# Mutating an antibody Fv against a PTS EIIA type-2 domain-containing protein

The target was a PTS EIIA type-2 domain-containing protein: MLTKYVSKNKILLNFEAKGYKQTLKKMLACSERENHVEIIDSIIERESLMPTALGKGVAIPRIVLDDKTGTEIILAISRKGINLNSLDRLPVKIVFLCLFSKTDTHSSILAQCLRLLNDDSIRTELFAVKTEDEVVQLIKEWEEE

The starting Fv, numbered sequentially along each chain, was: VH: QVQLVQSGAEVKKPGSSVKVSCKASGGSSILSIISWVRQAPGQGLEWMGWILTFFGTTNYAQKFQGRVIITADESSNTAYMELNSLKSEDTAVYYCAKTPLDSDDDDDDDDDDNLQIWGQGTMVTVSS VL: DIVLTQTPLSLPVSLGDQASISCRSSQSVPVLNGFSGFHWYLQKPGQSPKLLIYKASTRASGVPDRFSGSGSGTDFTLKISRVEAEDLGVYFCSQGSFYTPGTFGAGTKLELK

All structures and outcomes here were computed predictions, and none was confirmed by experiment.

## 1. Serine in CDR-L1

Light L32->S left the ranking about level with the starting baseline. The leucine had rested against target S48, whereas the smaller, polar serine only grazed target L49. Elsewhere, light F98 picked up target P51 and L87, while light Y99 lost target P51 and heavy I30 lost target L114. These changes may have offset each other, and the leucine stayed.

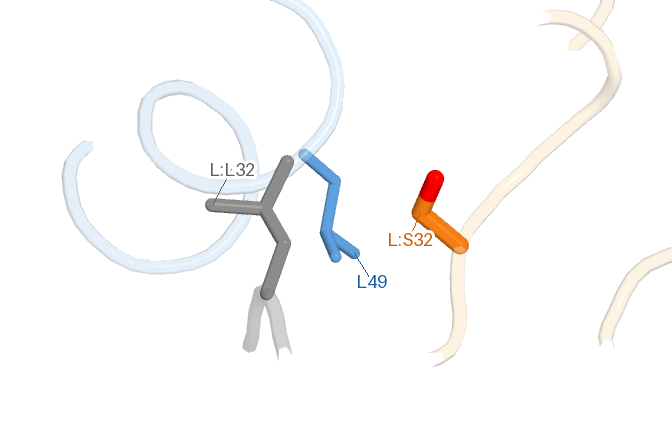
Light L32->S, with the old side chain in gray overlaid on the new pose, the new one in orange and target L49 in blue. Here and below, any dashes link polar atoms that lie close in one sampled model; only those that persist from model to model count as bonds in the text.

## 2. Asparagine and valine in the heavy loops

Heavy T57->N with heavy L101->V brought a large predicted loss. In the baseline, heavy T57 lay against target D88, while heavy L101 covered the hydrophobic target M50 and P51 and hydrogen-bonded to target R62 through its backbone. The shorter valine may have fitted that surface poorly, but the complex was too uncertain to show which mutation mattered.

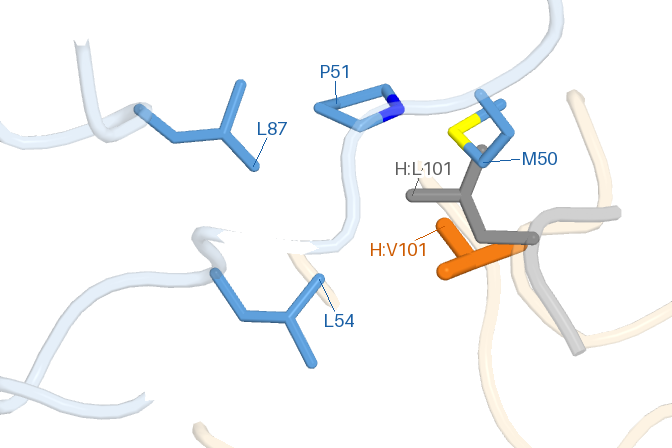
Heavy L101->V beside target M50, P51, L54 and L87.

## 3. Histidines in CDR-H2

The design combining heavy I30->V, F54->H, F55->H and N59->D ranked far lower and could not be placed reliably. Heavy I30 and F54 had met target L114, heavy F55 had lain against target L54, K56 and V58, and heavy N59 had no stable partner. Polar histidines plausibly suited this largely greasy patch less well than phenylalanines, though their effect was not isolated.

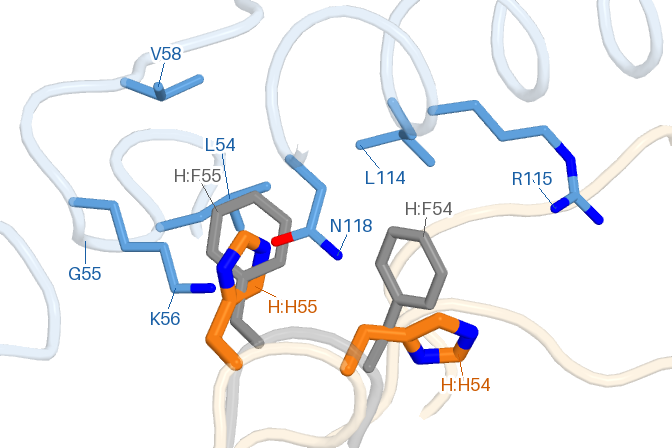
Heavy F54->H and F55->H overlaid on the earlier pose, near target L54, V58, L114 and N118.

## 4. Charge changes on both chains

A large predicted loss followed heavy D104->Q and light F35->K. Heavy D104 had formed salt bridges with target R46 and R62, and light F35 had leaned on target E45. Both mutations made the binder less negative, and one also removed an aromatic ring. Without a dependable new structure, the cause remained open.

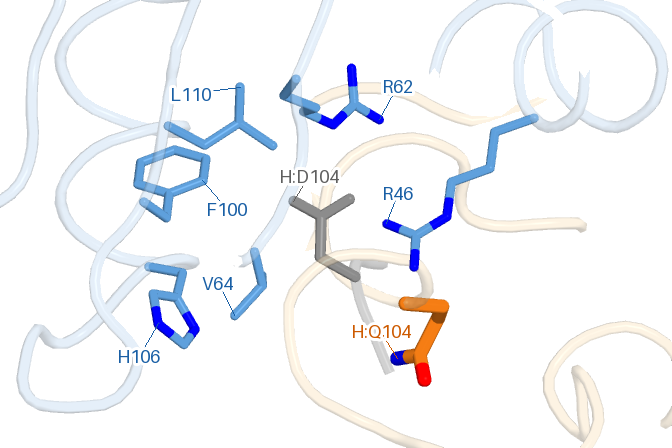
Heavy D104->Q among target R46, R62, V64 and H106.

## 5. Trimming and reshaping side chains

Heavy I30->A, I33->S and L52->I, together with light Y54->A, ranked far below the baseline. Heavy I30 had contacted target L114, heavy L52 had spanned target L54 and L87, and heavy I33 had brushed the latter. Light Y54, in the framework, had met target L49. Thinning the cover over these leucines may have cost too much hydrophobic contact, although no trustworthy pose emerged to check.

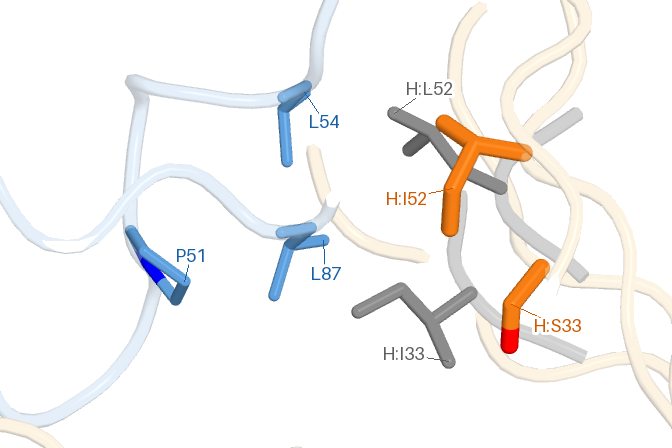
Heavy L52->I and I33->S with target P51, L54 and L87.

## 6. Isoleucine and arginine

Pairing heavy L52->I with light F35->R gave a large predicted loss and an unreliable complex. Isoleucine moved the branch point of a side chain that had fitted against target L54 and L87. Arginine might have complemented target E45, yet both designs with a positive residue at light 35 had now fared badly. Each carried another mutation, so blame could not be assigned.

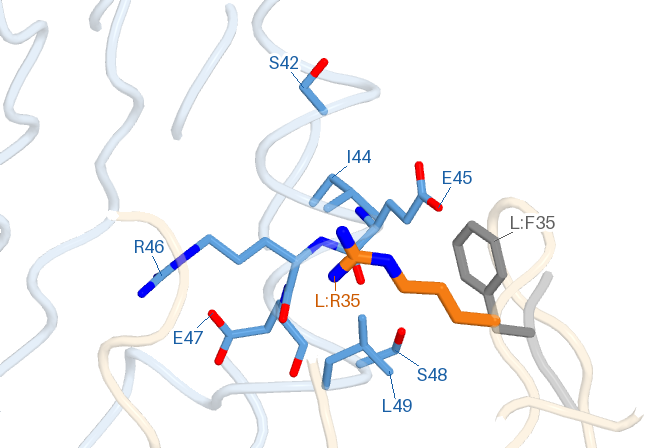
Light F35->R overlaid on the earlier pose, beside target E45, R46, S48 and L49.

## 7. Leucine in CDR-H2

Heavy F54->L produced a predicted gain and became the baseline. The phenylalanine had contacted L114, R115 and N118 on a target helix. Leucine kept L114 and N118 and added a backbone hydrogen bond to N118, while heavy I30 took up target R115. A smaller side chain that was still hydrophobic may have let the loop settle better against the helix.

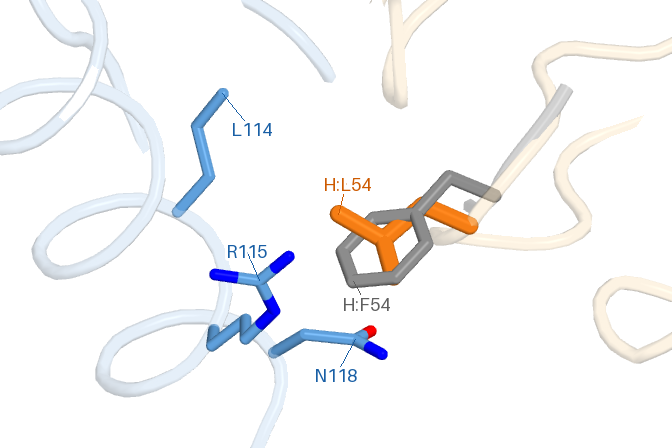
Heavy F54->L against target L114, R115 and N118.

## 8. Threonine in CDR-H1

Heavy I34->T made no clear difference and was not kept. Neither residue held a contact with the target. Nearby, heavy F55 reached target L117 and heavy T57 hydrogen-bonded to the backbone of target L54, but losses included heavy L52 against target L87 and heavy L101 against target P51. The exchange appeared roughly even.

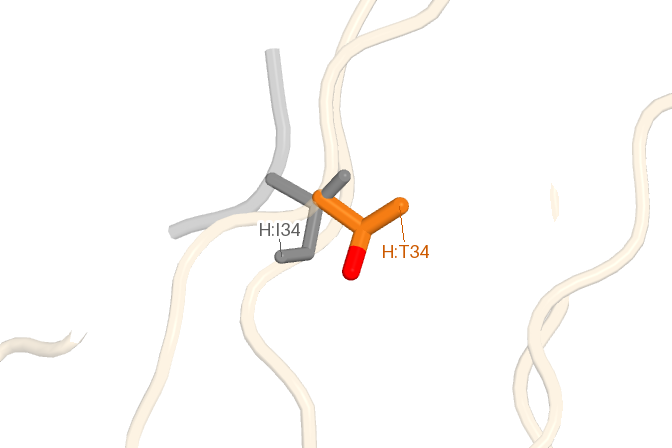
Heavy I34->T, with no target residue near enough to draw.

## 9. Mutations across four loops

Heavy L31->I, L54->Q and D108->Y plus light Y99->R ranked far lower. Heavy I31 still met target L54 and L114, and heavy 108 stayed unengaged. The glutamine preserved the backbone bond to target N118 but lost target L114. Light Y99 had covered target M50 and P51, whereas arginine only skimmed target L49 and M50. Lost nonpolar contact at either site was a likely cause.

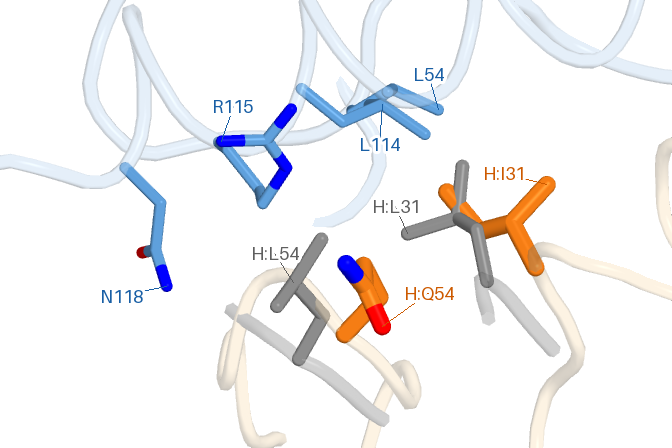
Heavy L31->I and L54->Q with target L54, L114, R115 and N118.

## 10. Changes in size and charge

Combining heavy I30->F and L54->R with light F35->E and Y99->V caused a large predicted loss. The Fv adopted a different pose. Heavy F30 lost the target helix, heavy R54 formed salt bridges with target E125 and E141, and light E35 and V99 met target F127 and R79, respectively. The new charge pairs apparently could not make up for leaving the original hydrophobic contacts.

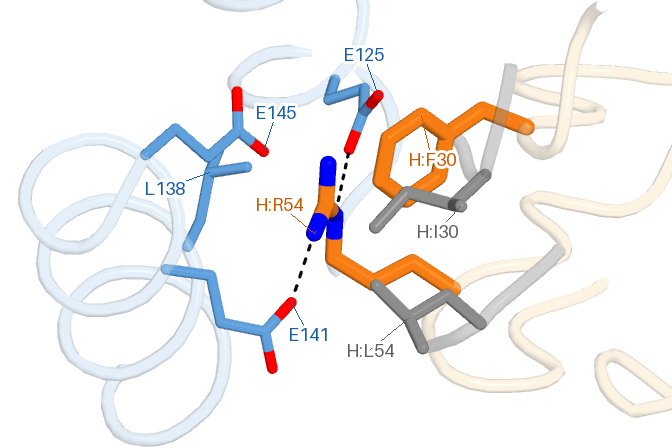
Heavy L54->R and I30->F, with the old binder overlaid on the new pose near target E125, L138 and E141.

## 11. Aspartate in CDR-H1

On its own, heavy S32->D ranked lower. Neither side chain engaged the target consistently, and a new contact between light F98 and target L49 did not explain the drop. One possibility is that a charge next to heavy I30 and L31 unsettled their loop.

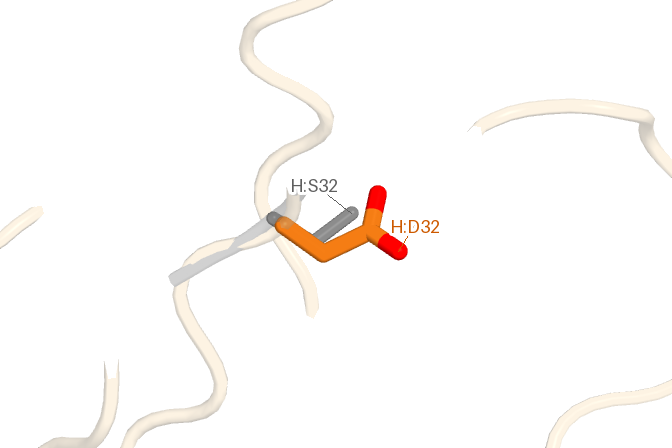
Heavy S32->D, with no target residue within drawing range.

## 12. Reworking CDR-H3

Heavy L101->W, S103->E, D106->S and D108->T added up to a predicted loss. The tryptophan reached target M50 and L54 in place of P51, and the glutamate paired with target R46, while heavy S106 and T108 had no stable partners. However, the pose shifted, separating heavy I30, L31 and L52 from target L114, L54 and L87, respectively. The bulky ring may have displaced the neighboring loops.

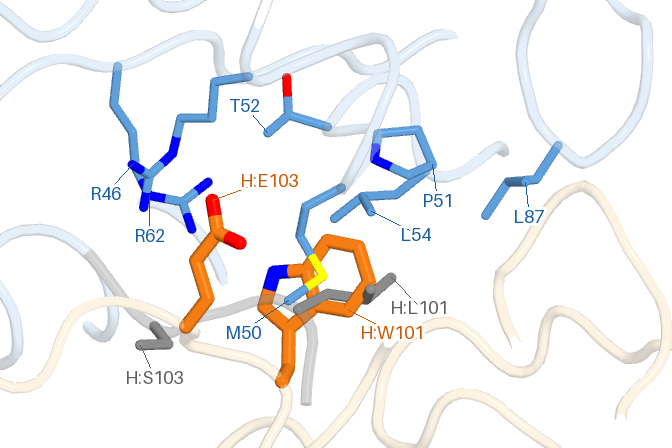
Heavy L101->W and S103->E near target R46, M50, P51 and L54.

## 13. Larger side chains in the light loops

Light V29->I with light G96->Q ranked higher, and both were carried forward. Neither position contacted the target steadily before or after, which suggested an indirect effect on loop shape from one or both. Heavy F55 extended onto target L114 and L117, and heavy T57 bonded to the backbone of target L54. Meanwhile, heavy L52 lost target L87, and heavy L101 lost target P51 and R62.

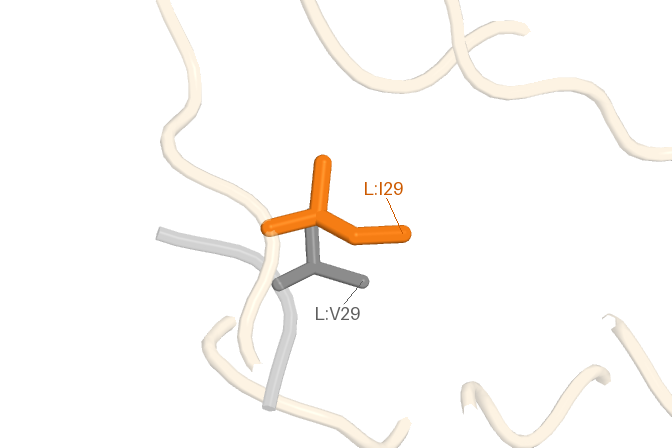
Light V29->I, with the old binder overlaid on the new pose and no target residue close enough to show.

## 14. Glutamine in CDR-L1

The ranking held steady with light V31->Q, so the baseline stood. Neither valine nor glutamine found a lasting partner on the target. This position seemed to tolerate a polar side chain because it did little at the interface.

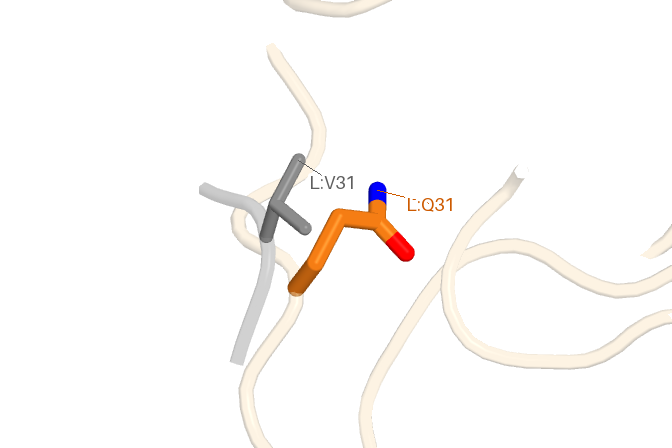
Light V31->Q, with no target residue close enough to appear.

## 15. Exchanging polar and nonpolar residues

Heavy I34->T, T99->V and D104->L with light V31->Q delivered a predicted gain and formed the new baseline. Of these positions, only heavy 104 contacted the target, trading salt bridges to R46 and R62 for hydrophobic contact with M50. Neighboring heavy D105 took over the arginines, and heavy L54 gained target R115 while losing its backbone bond to target N118.

The loop may have benefited from covering the methionine while still pairing with the arginines. Heavy I34->T and light V31->Q had each been neutral alone, but no design isolated the other two mutations.

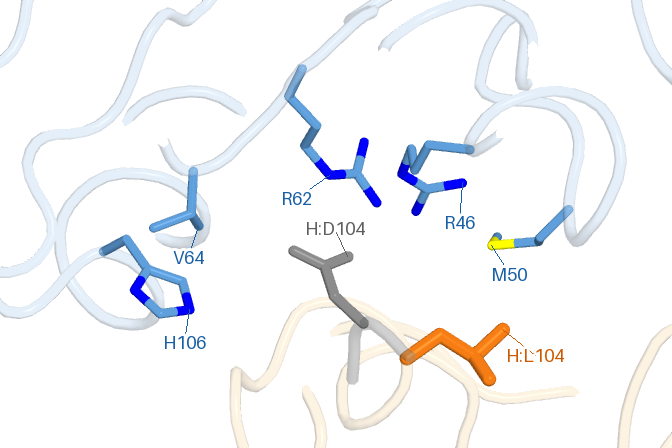
Heavy D104->L with target R46, M50 and R62.

## 16. Neighboring positions in CDR-H3

Heavy L104->I and D105->Q ranked about even with the baseline and were not adopted. The isoleucine lost target M50, but the glutamine reached it instead and hydrogen-bonded to target R62. The aspartate's salt bridges therefore seemed replaceable, at least when a neutral side chain served both partners.

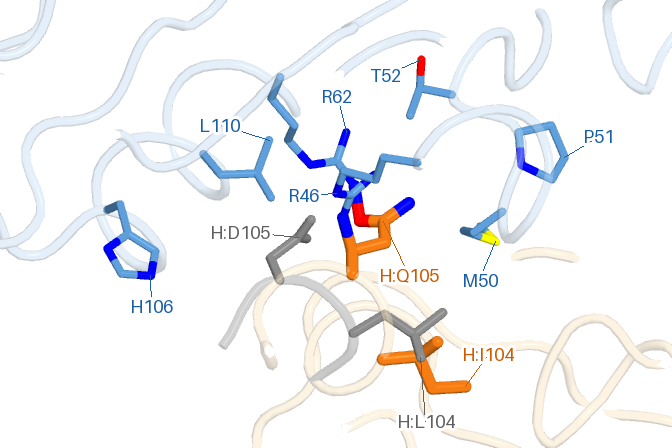
Heavy L104->I and D105->Q near target R46, M50, P51 and R62.

## What the predictions favor for this target

Design 15 was the best overall, ranking far above the start with a confidently predicted interface. It carried heavy I34->T, F54->L, T99->V and D104->L, plus light V29->I, V31->Q and G96->Q.

Its sequence was: VH: QVQLVQSGAEVKKPGSSVKVSCKASGGSSILSITSWVRQAPGQGLEWMGWILTLFGTTNYAQKFQGRVIITADESSNTAYMELNSLKSEDTAVYYCAKVPLDSLDDDDDDDDDNLQIWGQGTMVTVSS VL: DIVLTQTPLSLPVSLGDQASISCRSSQSIPQLNGFSGFHWYLQKPGQSPKLLIYKASTRASGVPDRFSGSGSGTDFTLKISRVEAEDLGVYFCSQQSFYTPGTFGAGTKLELK

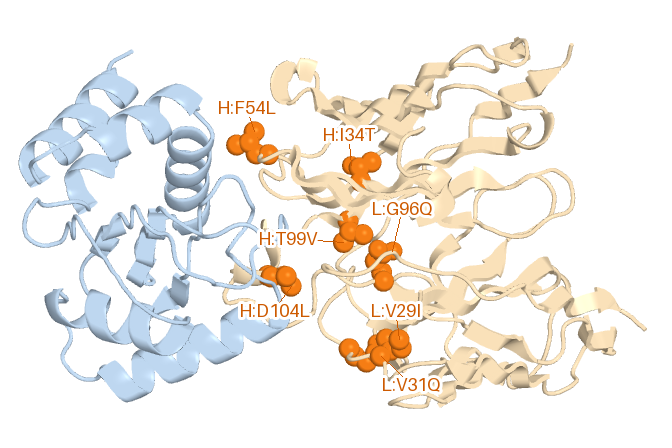
The final complex, with the target in pale blue, the binder in pale orange and side chains that differ from the start as orange spheres.

The predictions favored hydrophobic cover over target L54, V58 and the helix from L114 to N118, supplied by heavy I30, L31, L52, L54 and F55. Leucine in place of phenylalanine at heavy 54 was the only gain traced to a single mutation. Polar contacts edged this patch, with heavy T57 bonding to the backbone of target L54 and framework heavy E74 pairing with target R115.

Around target L49, M50, P51 and L87, the best design used aliphatic and aromatic side chains: heavy L101 and L104, and light L32, F98 and Y99. Target R46 and R62 were met by an aspartate at heavy 105, although glutamine did about as well alongside heavy I104. Light I29 and Q96 helped as a pair without steady target contacts.

The predictions disfavored aspartate at heavy 32. On evidence from combined mutations only, they also argued against polar or charged residues at heavy 54 and 55, replacing the aromatics at light 35 and 99, isoleucine at heavy 52, and valine or tryptophan at heavy 101.